User: The target is sarcosine oxidase subunit gamma from Paracoccaceae, possibly just one domain of it, and the binder is a 90-residue minibinder.
Target sequence: MHDLAPLTALGAATPRHDMIGGVTIAENPNVALASVAARRGKSEPCATALADWLGAPVPEVAQHSGDAKTGFWLGPDMWMLEAPFATHEDMARDLGTRFEGLASVTEQTDAWARFDLSGDGPDDMLARLTNLDLATLPNRFARRTVMEHIGCYLLRRGATYSVYGPRSFAASLHHALCLSAGAL
Starting binder sequence: GGYDFGNVIIEEDEDGIFSFKAKGIDDEYLKKLYEDIKNASPLVKKIINEEVKEFIRNVKERELDEEQIMIGFKNLLEFIEELLNQDKNQ

Structure prediction before any mutation:
């Protein structure tokens, strides 16, 4: 009798946590993810239901919103929603019910790998990886960007950043983040 | 083929490369962008092609209004520029 433990995007039993060049690079597998795309003609009621779910305003263009439950902008009438996985294991199903007739809801939890960056120097290491001019962006920005030819979402969360890349490229993305931090 | 959304026009040439015209965006800039896409690596062209097709699908399926179309289109252009810039710096 043996339970198979779930593996992280990097293929380990526990998430990676690396401290390099004053930057902490932490794999975060504890996020439930679902995308929400408003159905034809349903932009307003979808946005209302979304704001109610977040307990916060709908994310602005290329920004994120919320606190314990958050969302970030993916495009017009499209958002990614985030919540703690431990308390939201069935999030996409529950959102499907909540947004019935208003939006298409797609489970995203296993499609992405997330790395959280903190400490001294995330701006400097990210400047080596992305062409985004971080100093000019809003405090709550959420932007699609490219790091070593991997399409990513980069979010600023106060003193930290979150980087989402496709799960299939998690090892390459992690390697790029660690290399950039090591070059500081 | 072509997609005319009013304030944004997207055309696909015989090689599958997308070109753009848009209200309030300089034509010479968009023509240069088209030429840069044509000269990009095959991987970059494929990524751009997929992003443009996704944008077109969203405009049609969500019945985006002109303001939403322009916001989404500007976001698409920023991504394309970033990708082309990284390709040039290889």
């Amino acid at each position: 009798m043996h339970d198979l433990a779930p593996l992280t995007a990097l293929g380990a039993a526990t998430p990676r946590h690396d401290m390099i060049g004053g930057v902490t690079i932490a794999e975060n597998p504890n996020v439930a993810l679902a995308s929400v795309a408003a159905r034809r003609g349903k932009s307003e009621p979808c946005a209302t239901a979304l704001a109610d779910w977040l307990g916060a305003p709908v994310p602005e263009v290329a920004q994120h919103s919320g606190d314990a439950k958050t969302g970030f902008w993916l495009g017009p009438d499209m958002w990614m929603l985030e919540a703690p996985f431990a308390t939201h294991e069935d999030m996409a199903r529950d959102l499907g019910t909540r947004f019935e007739g208003l939006a298409s809801v797609t489970e995203q939890t296993d499609a992405w790998a997330r790395f959280d960056l903190s400490g001294d120097g995330p701006d400097d290491m990210l400047a080596r990886l992305t062409n985004l001019d971080l100093a000019t962006l809003p405090n709550r920005f959420a932007r699609r960007t490219v790091m070593e030819h991997i399409g990513c979402y980069l979010l600023r969360r106060g003193a930290t950043y979150s980087v989402y890349g496709p799960r299939s490229f998690a090892a390459s993305l992690h390697h790029a983040l660690c290399l950039s931090a090591g070059a500081l | 083929g072509g997609y005319d959304f009013g304030n944004v026009i997207i055309e696909e040439d015989e090689d599958g490369i997308f070109s753009f015209k848009a209200k309030g965006i300089d034509d010479e800039y968009l023509k240069k962008l088209y030429e840069d896409i044509k000269n990009a690596s095959p991987l970059v062209k494929k990524i751009i092609n997929e992003e443009v097709k996704e944008f077109i699908r969203n405009v049609k399926e969500r019945e985006l209004d002109e303001e939403q179309i322009m916001i989404g289109f500007k976001n698409l252009l920023e991504f394309i520029e970033e990708l082309l810039n990284q390709d040039k710096n290889q």
Every effect on binding discussed here rests on a computed interface score and modelled structures, not on an experiment. Would swapping the current lead, for now the starting design, for the N58K/L64A mutant improve our hit against the target? N58 is on the binder's helix 2 and L64 is in the loop after it.

Reply: No, a setback is predicted, so the starting design stays the lead. In its model, N58 only just reaches the target's M78, while L64 rests against the target's P76. The mutant's own placement is too uncertain to read new contacts from. Alanine is smaller than leucine and would probably cover P76 less well, but K58 came along with it, so the blame can't be assigned.

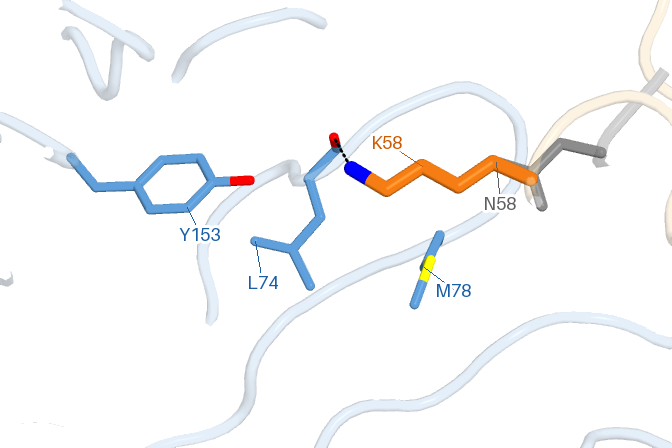
N58K on the binder, shown near L74, M78 and Y153 of the target. Here and below, any dashes link polar atoms that lie close in one sampled model; only those that persist from model to model count as bonds in the text.

User: How does Q68R/F79D change affinity for the target? Both residues are on helix 3.

Reply: It probably lowers it, and by a large margin in the prediction, so the lead is unchanged. Q68 hydrogen-bonds to the target's D77, and F79 lies against the target's R144 and V146. No reliable pose emerges for the mutant. Aspartate lacks phenylalanine's greasy ring, which likely costs contact with V146. Even so, the two mutations were made together, and R68 may share the fault.

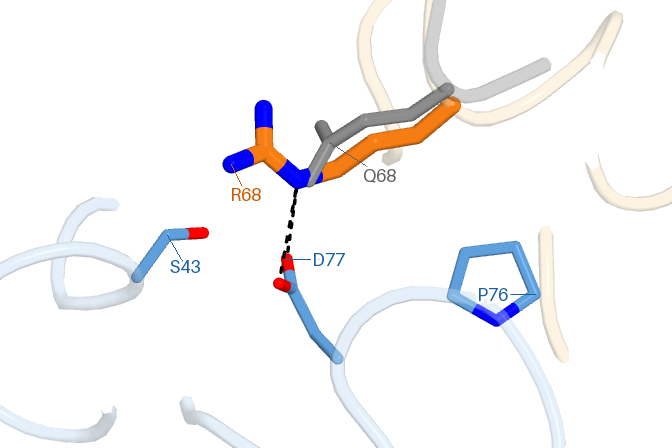
Q68R on the binder, shown near S43, P76 and D77 of the target.

User: Is binding impaired by L43E/F79Y? L43 is on helix 2, and F79 is the helix 3 position we just discussed.

Reply: Not at all; it's predicted to be enhanced, and this mutant becomes the current lead. Y79 keeps F79's contacts with R144 and V146 and adds T145. In exchange, the binder's E82 loses hydrogen bonds to T130 and to the backbone of N131. Tyrosine keeps the aromatic ring and adds a polar hydroxyl, which plausibly suits this mixed surface. Position 43 has no steady target contact before or after, though its share of the gain can't be ruled out.

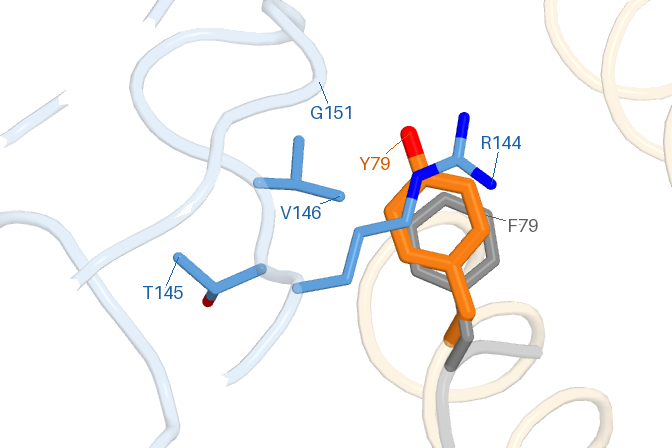
F79Y on the binder, shown near R144, T145, V146 and G151 of the target.

User: Would swapping the current lead for the R57E/K60E mutant improve our hit? Both positions are on helix 2, and neither steadily touches the target.

Reply: Yes, an improvement is predicted, and the double mutant is carried forward. The contacts don't really explain it, because E57 and E60 don't touch the target either. The one recorded gain is elsewhere: the binder's Q86 now also hydrogen-bonds to the backbone of H149. Replacing positive charges with negative ones might help at longer range against a target face that has several arginines, but that is only a guess.

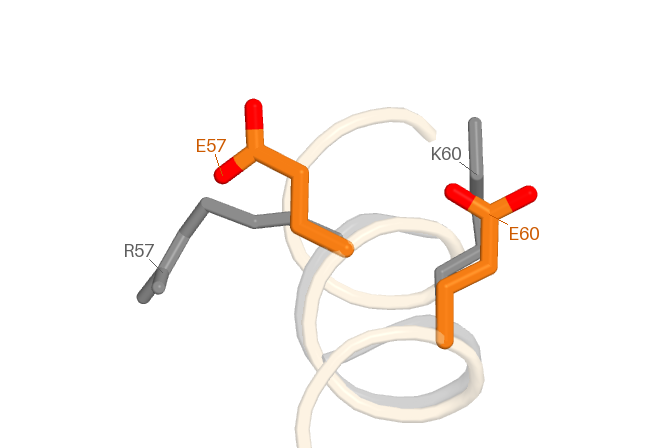
R57E and K60E on the binder, with no target residue close enough to be drawn.

User: How does E63Y change affinity? E63 is in the loop between helices 2 and 3.

Reply: It probably lowers it, so the lead stays as it is. E63 both packs against the target's R40 and forms a salt bridge with it. Y63 still packs there, but the salt bridge is gone. This mutation was made alone, so the comparison is clean: losing the negative charge opposite an arginine is the likely reason.

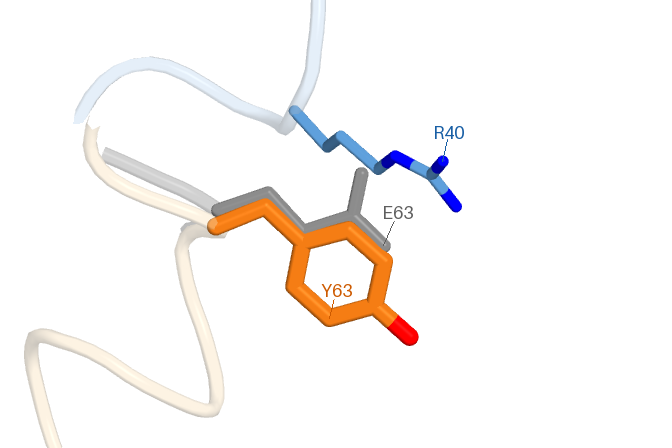
E63Y on the binder, shown beside R40 of the target.

User: Is binding impaired by R62H/E82N? R62 is near the end of helix 2, and E82 is on helix 3.

Reply: Yes, it's predicted to be badly impaired, and the lead holds. R62 packs on the target's A37. E82 touches N131, T145 and V146 and hydrogen-bonds to T145. The mutant has no dependable pose, so its replacement contacts are unknown. Both new side chains are shorter, which may leave them unable to reach the same partners. The pair doesn't show which loss matters more.

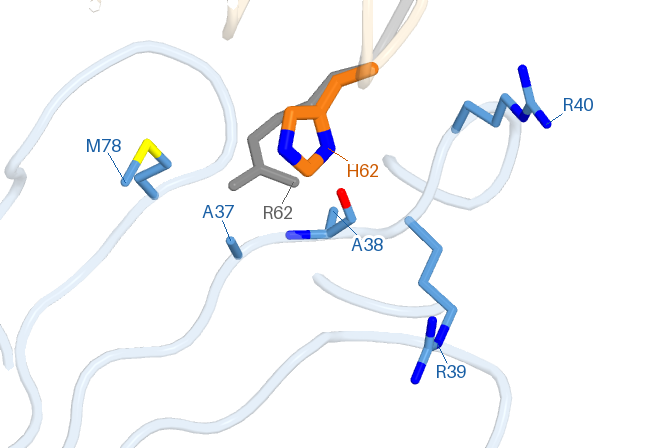
R62H on the binder, laid onto the earlier design's pose near A37, A38, R39, R40 and M78 of the target.

User: Would swapping the current lead for the Q68H/Q86V mutant improve our hit? Both glutamines are on helix 3.

Reply: No, a large setback is predicted, and the lead is kept. Q68 packs on P76 and hydrogen-bonds to D77. Q86 packs on V146 and hydrogen-bonds to the backbone of L129, V146 and H149. The model gives no trustworthy position for the mutant. Valine's side chain can't form hydrogen bonds, so V86 would be expected to forfeit all of Q86's. How much H68 adds to the damage is open.

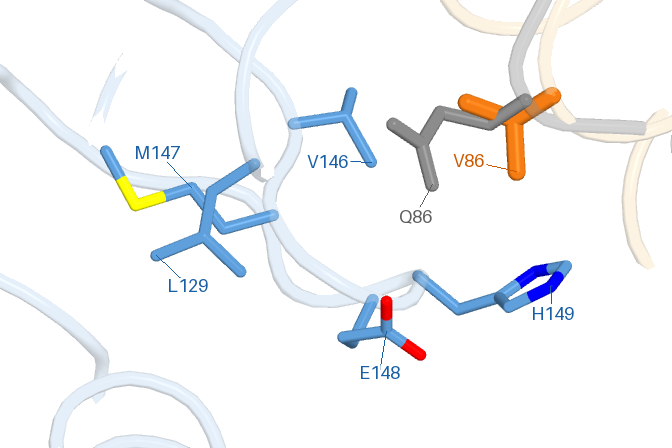
Q86V on the binder, shown near L129, V146, M147, E148 and H149 of the target.

User: How does E82K/N85L change affinity? These are neighbouring positions on helix 3.

Reply: It probably lowers it a great deal, so the lead doesn't change. E82 has the contacts with N131, T145 and V146 described earlier, and N85 packs on N131 and hydrogen-bonds to it. The mutant's pose is again unresolved. Leucine can't replace N85's side-chain hydrogen bond, and lysine reverses the charge at 82. Either could contribute.

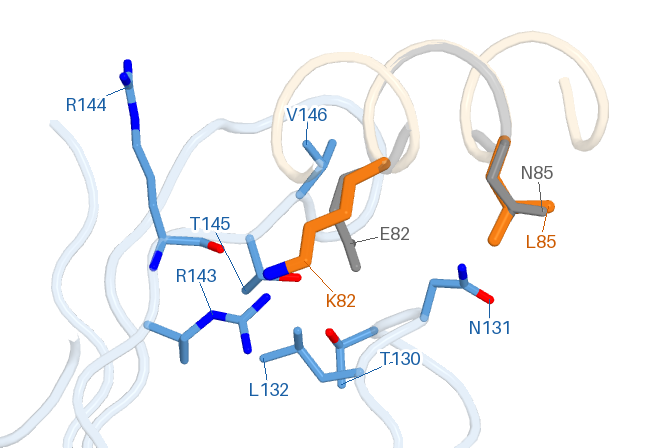
E82K and N85L on the binder, laid onto the earlier design's pose near T130, N131, L132, R143, R144, T145 and V146 of the target.

User: Is binding impaired by N75F? N75 is on helix 3 and packs on the target's W73.

Reply: Not at all; it's predicted to be enhanced, and N75F joins the current lead. F75 keeps W73 and extends its contact to V61, A62 and R143. E82 also gains a hydrogen bond to the backbone of V146, while N85 no longer packs on N131. With only one mutation, the gain belongs to N75F. A large aromatic ring probably suits this mostly hydrophobic patch better than a small polar asparagine.

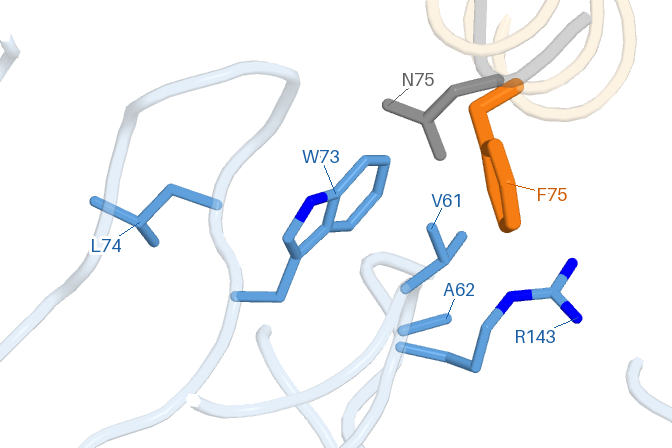
N75F on the binder, shown near V61, A62, W73, L74 and R143 of the target.

User: Would swapping the current lead for the N58I/Y79N mutant improve our hit? Y79 now touches R144, T145, V146 and G151, while N58 still only grazes M78.

Reply: No, a large setback is predicted, and the lead remains. I58 does gain proper packing on M78. N79, however, keeps only a hydrogen bond to R144 and loses the broad packing of the tyrosine. That loss is the likelier culprit, since asparagine has no ring to spread over the surface, though the pair doesn't prove it.

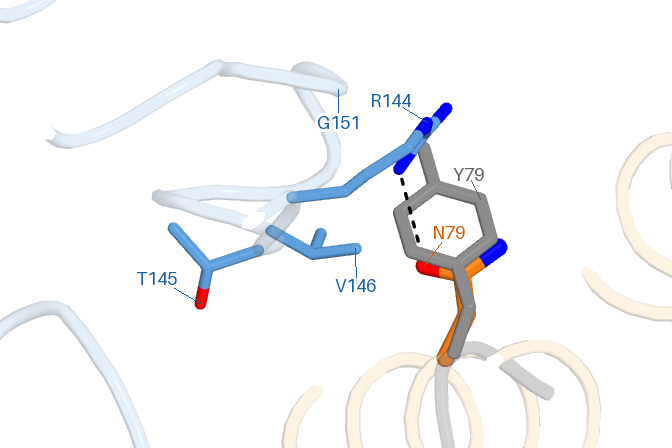
Y79N on the binder, shown near R144, T145, V146 and G151 of the target.

User: How does Q86W change affinity? In the lead, Q86 packs on V146 and hydrogen-bonds to the backbone of V146, E148 and H149.

Reply: It probably lowers it sharply, leaving the lead in place. W86 packs on E148 and H149 but keeps only the hydrogen bond to the E148 backbone. The whole binder shifts, and Q90 loses its packing on H149. As a lone mutation, this points at position 86 itself: tryptophan is probably too bulky to fit here without disturbing its surroundings.

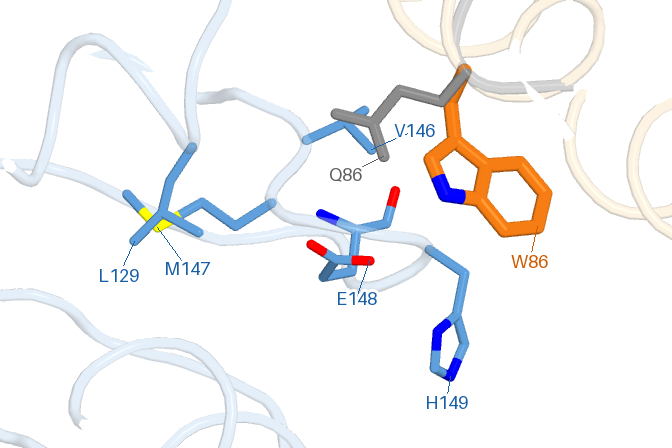
Q86W on the binder, shown near L129, V146, M147, E148 and H149 of the target.

User: Is binding impaired by I71K/Q86Y? I71, on helix 3, packs on V61 and W73.

Reply: Yes, severely, according to the prediction, so the lead stands. K71 keeps V61 but loses W73. Y86 actually makes plenty of contacts: it packs on V146, E148 and H149 and hydrogen-bonds to H149's side chain and backbone. E82 and N89 pick up new contacts too, though E82 no longer packs on V146. More contacts evidently don't guarantee a better prediction. A charged lysine in a hydrophobic spot is a plausible cost, but Y86 can't be cleared.

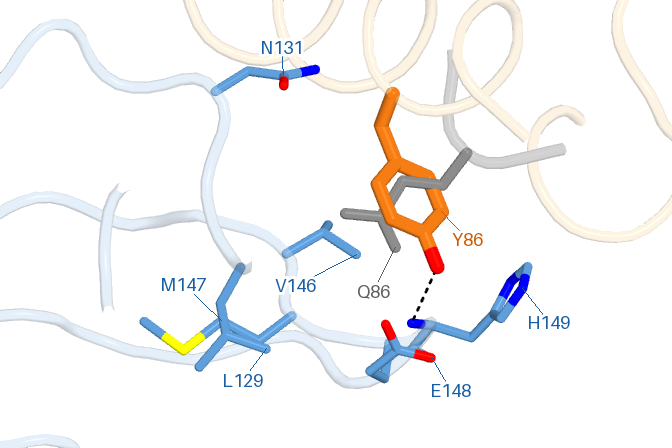
Q86Y on the binder, shown near L129, N131, V146, M147, E148 and H149 of the target.

User: Would swapping the current lead for the L64M/Y79T mutant improve our hit?

Reply: No, a large setback is predicted, and the lead is retained. M64 still packs on P76, just as L64 does. T79 makes only marginal contact with R144 and V146, and E82 loses its hydrogen bond to the V146 backbone. Threonine is small and has no ring, so the change at 79 is the more likely cause, though it wasn't tested alone.

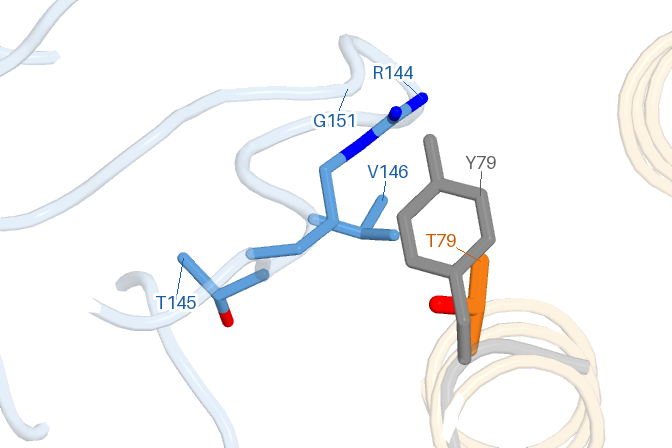
Y79T on the binder, shown near R144, T145, V146 and G151 of the target.

User: How does R62Y/E66K change affinity? R62 packs on A37, while E66, at the start of helix 3, has no steady target contact.

Reply: It probably lowers it substantially, so the lead is unchanged. The contacts don't account for so large a drop: Y62 still packs on A37, and K66 touches nothing steadily. The only recorded loss is I71's packing on V61. Both mutations alter charge, but nothing here shows which one does the harm.

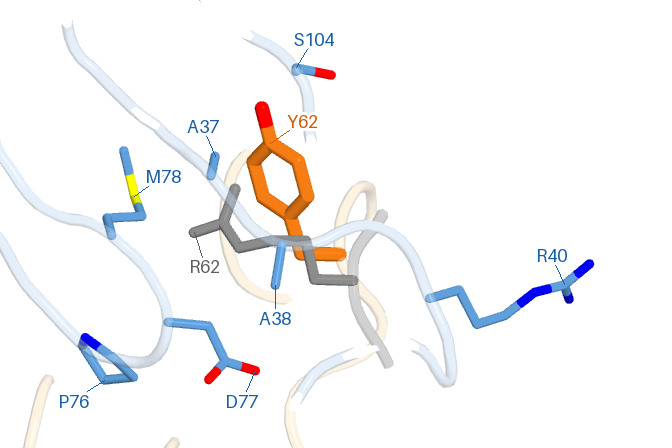
R62Y on the binder, shown near A37, A38, R40, P76, D77, M78 and S104 of the target.

User: Is binding impaired by F75R/Y79S? These are the two helix 3 aromatics of the lead.

Reply: Yes, heavily impaired in the prediction, and the lead survives. F75 covers V61, A62, W73 and R143, and Y79 covers R144, T145, V146 and G151. The mutant's pose can't be relied on. An arginine at 75 would probably be repelled by the target's R143, and serine is too small to replace tyrosine's packing. The two effects can't be separated.

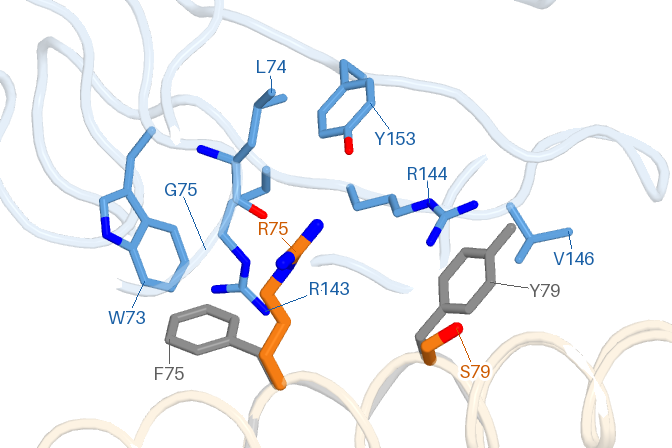
F75R and Y79S on the binder, laid onto the earlier design's pose near W73, L74, G75, R143, R144, V146 and Y153 of the target.

User: So which design is the overall best, and what does this target want from a binder?

Reply: The best is the starting design plus L43E/R57E/K60E/N75F/F79Y, predicted to bind far better than the start.
Final binder sequence: GGYDFGNVIIEEDEDGIFSFKAKGIDDEYLKKLYEDIKNASPEVKKIINEEVKEFIENVEERELDEEQIMIGFKFLLEYIEELLNQDKNQ

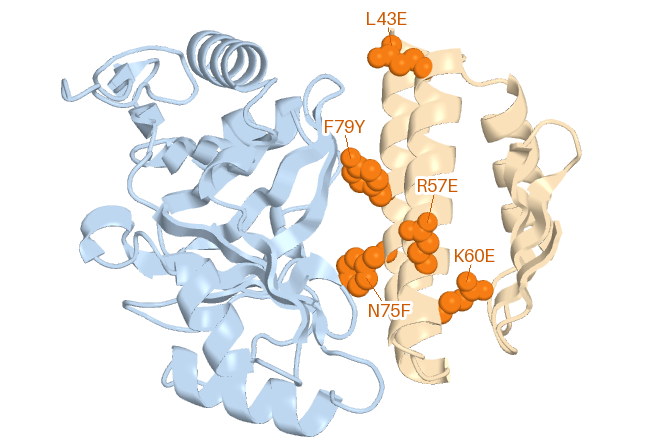
The whole final complex, with the target in pale blue, the binder in pale orange and the side chains that differ from the start as orange spheres.

User: And the lessons, position by position?

Reply: The predictions favor a helix 3 that presents aromatic and hydrophobic side chains flanked by well-placed polar ones. At 75, phenylalanine beats asparagine against V61, A62 and W73, and arginine appears only in a losing pair. At 79, the designs that fare well carry phenylalanine or tyrosine beside R144 and V146; aspartate, asparagine, threonine and serine all sit in losing pairs. Isoleucine at 71 suits V61 and W73, and lysine there is best avoided, with the doubt that it was tested alongside Q86Y.

Position 86 favors glutamine, which reaches the backbone around V146 to H149. Tryptophan fails there alone, and valine and tyrosine fail in pairs. Glutamate at 82 and glutamine at 68 also look worth keeping, although their replacements were never tested alone. At 63, glutamate pairs with R40, and the tyrosine result supports keeping that charge. E51 and E78 form similar salt bridges with R144 and R143, but neither was varied.

R62 and L64 are safer left alone, again on evidence from pairs only. The glutamates at 43, 57 and 60 came with gains that their contacts don't explain, so treat them as a hint, not a rule.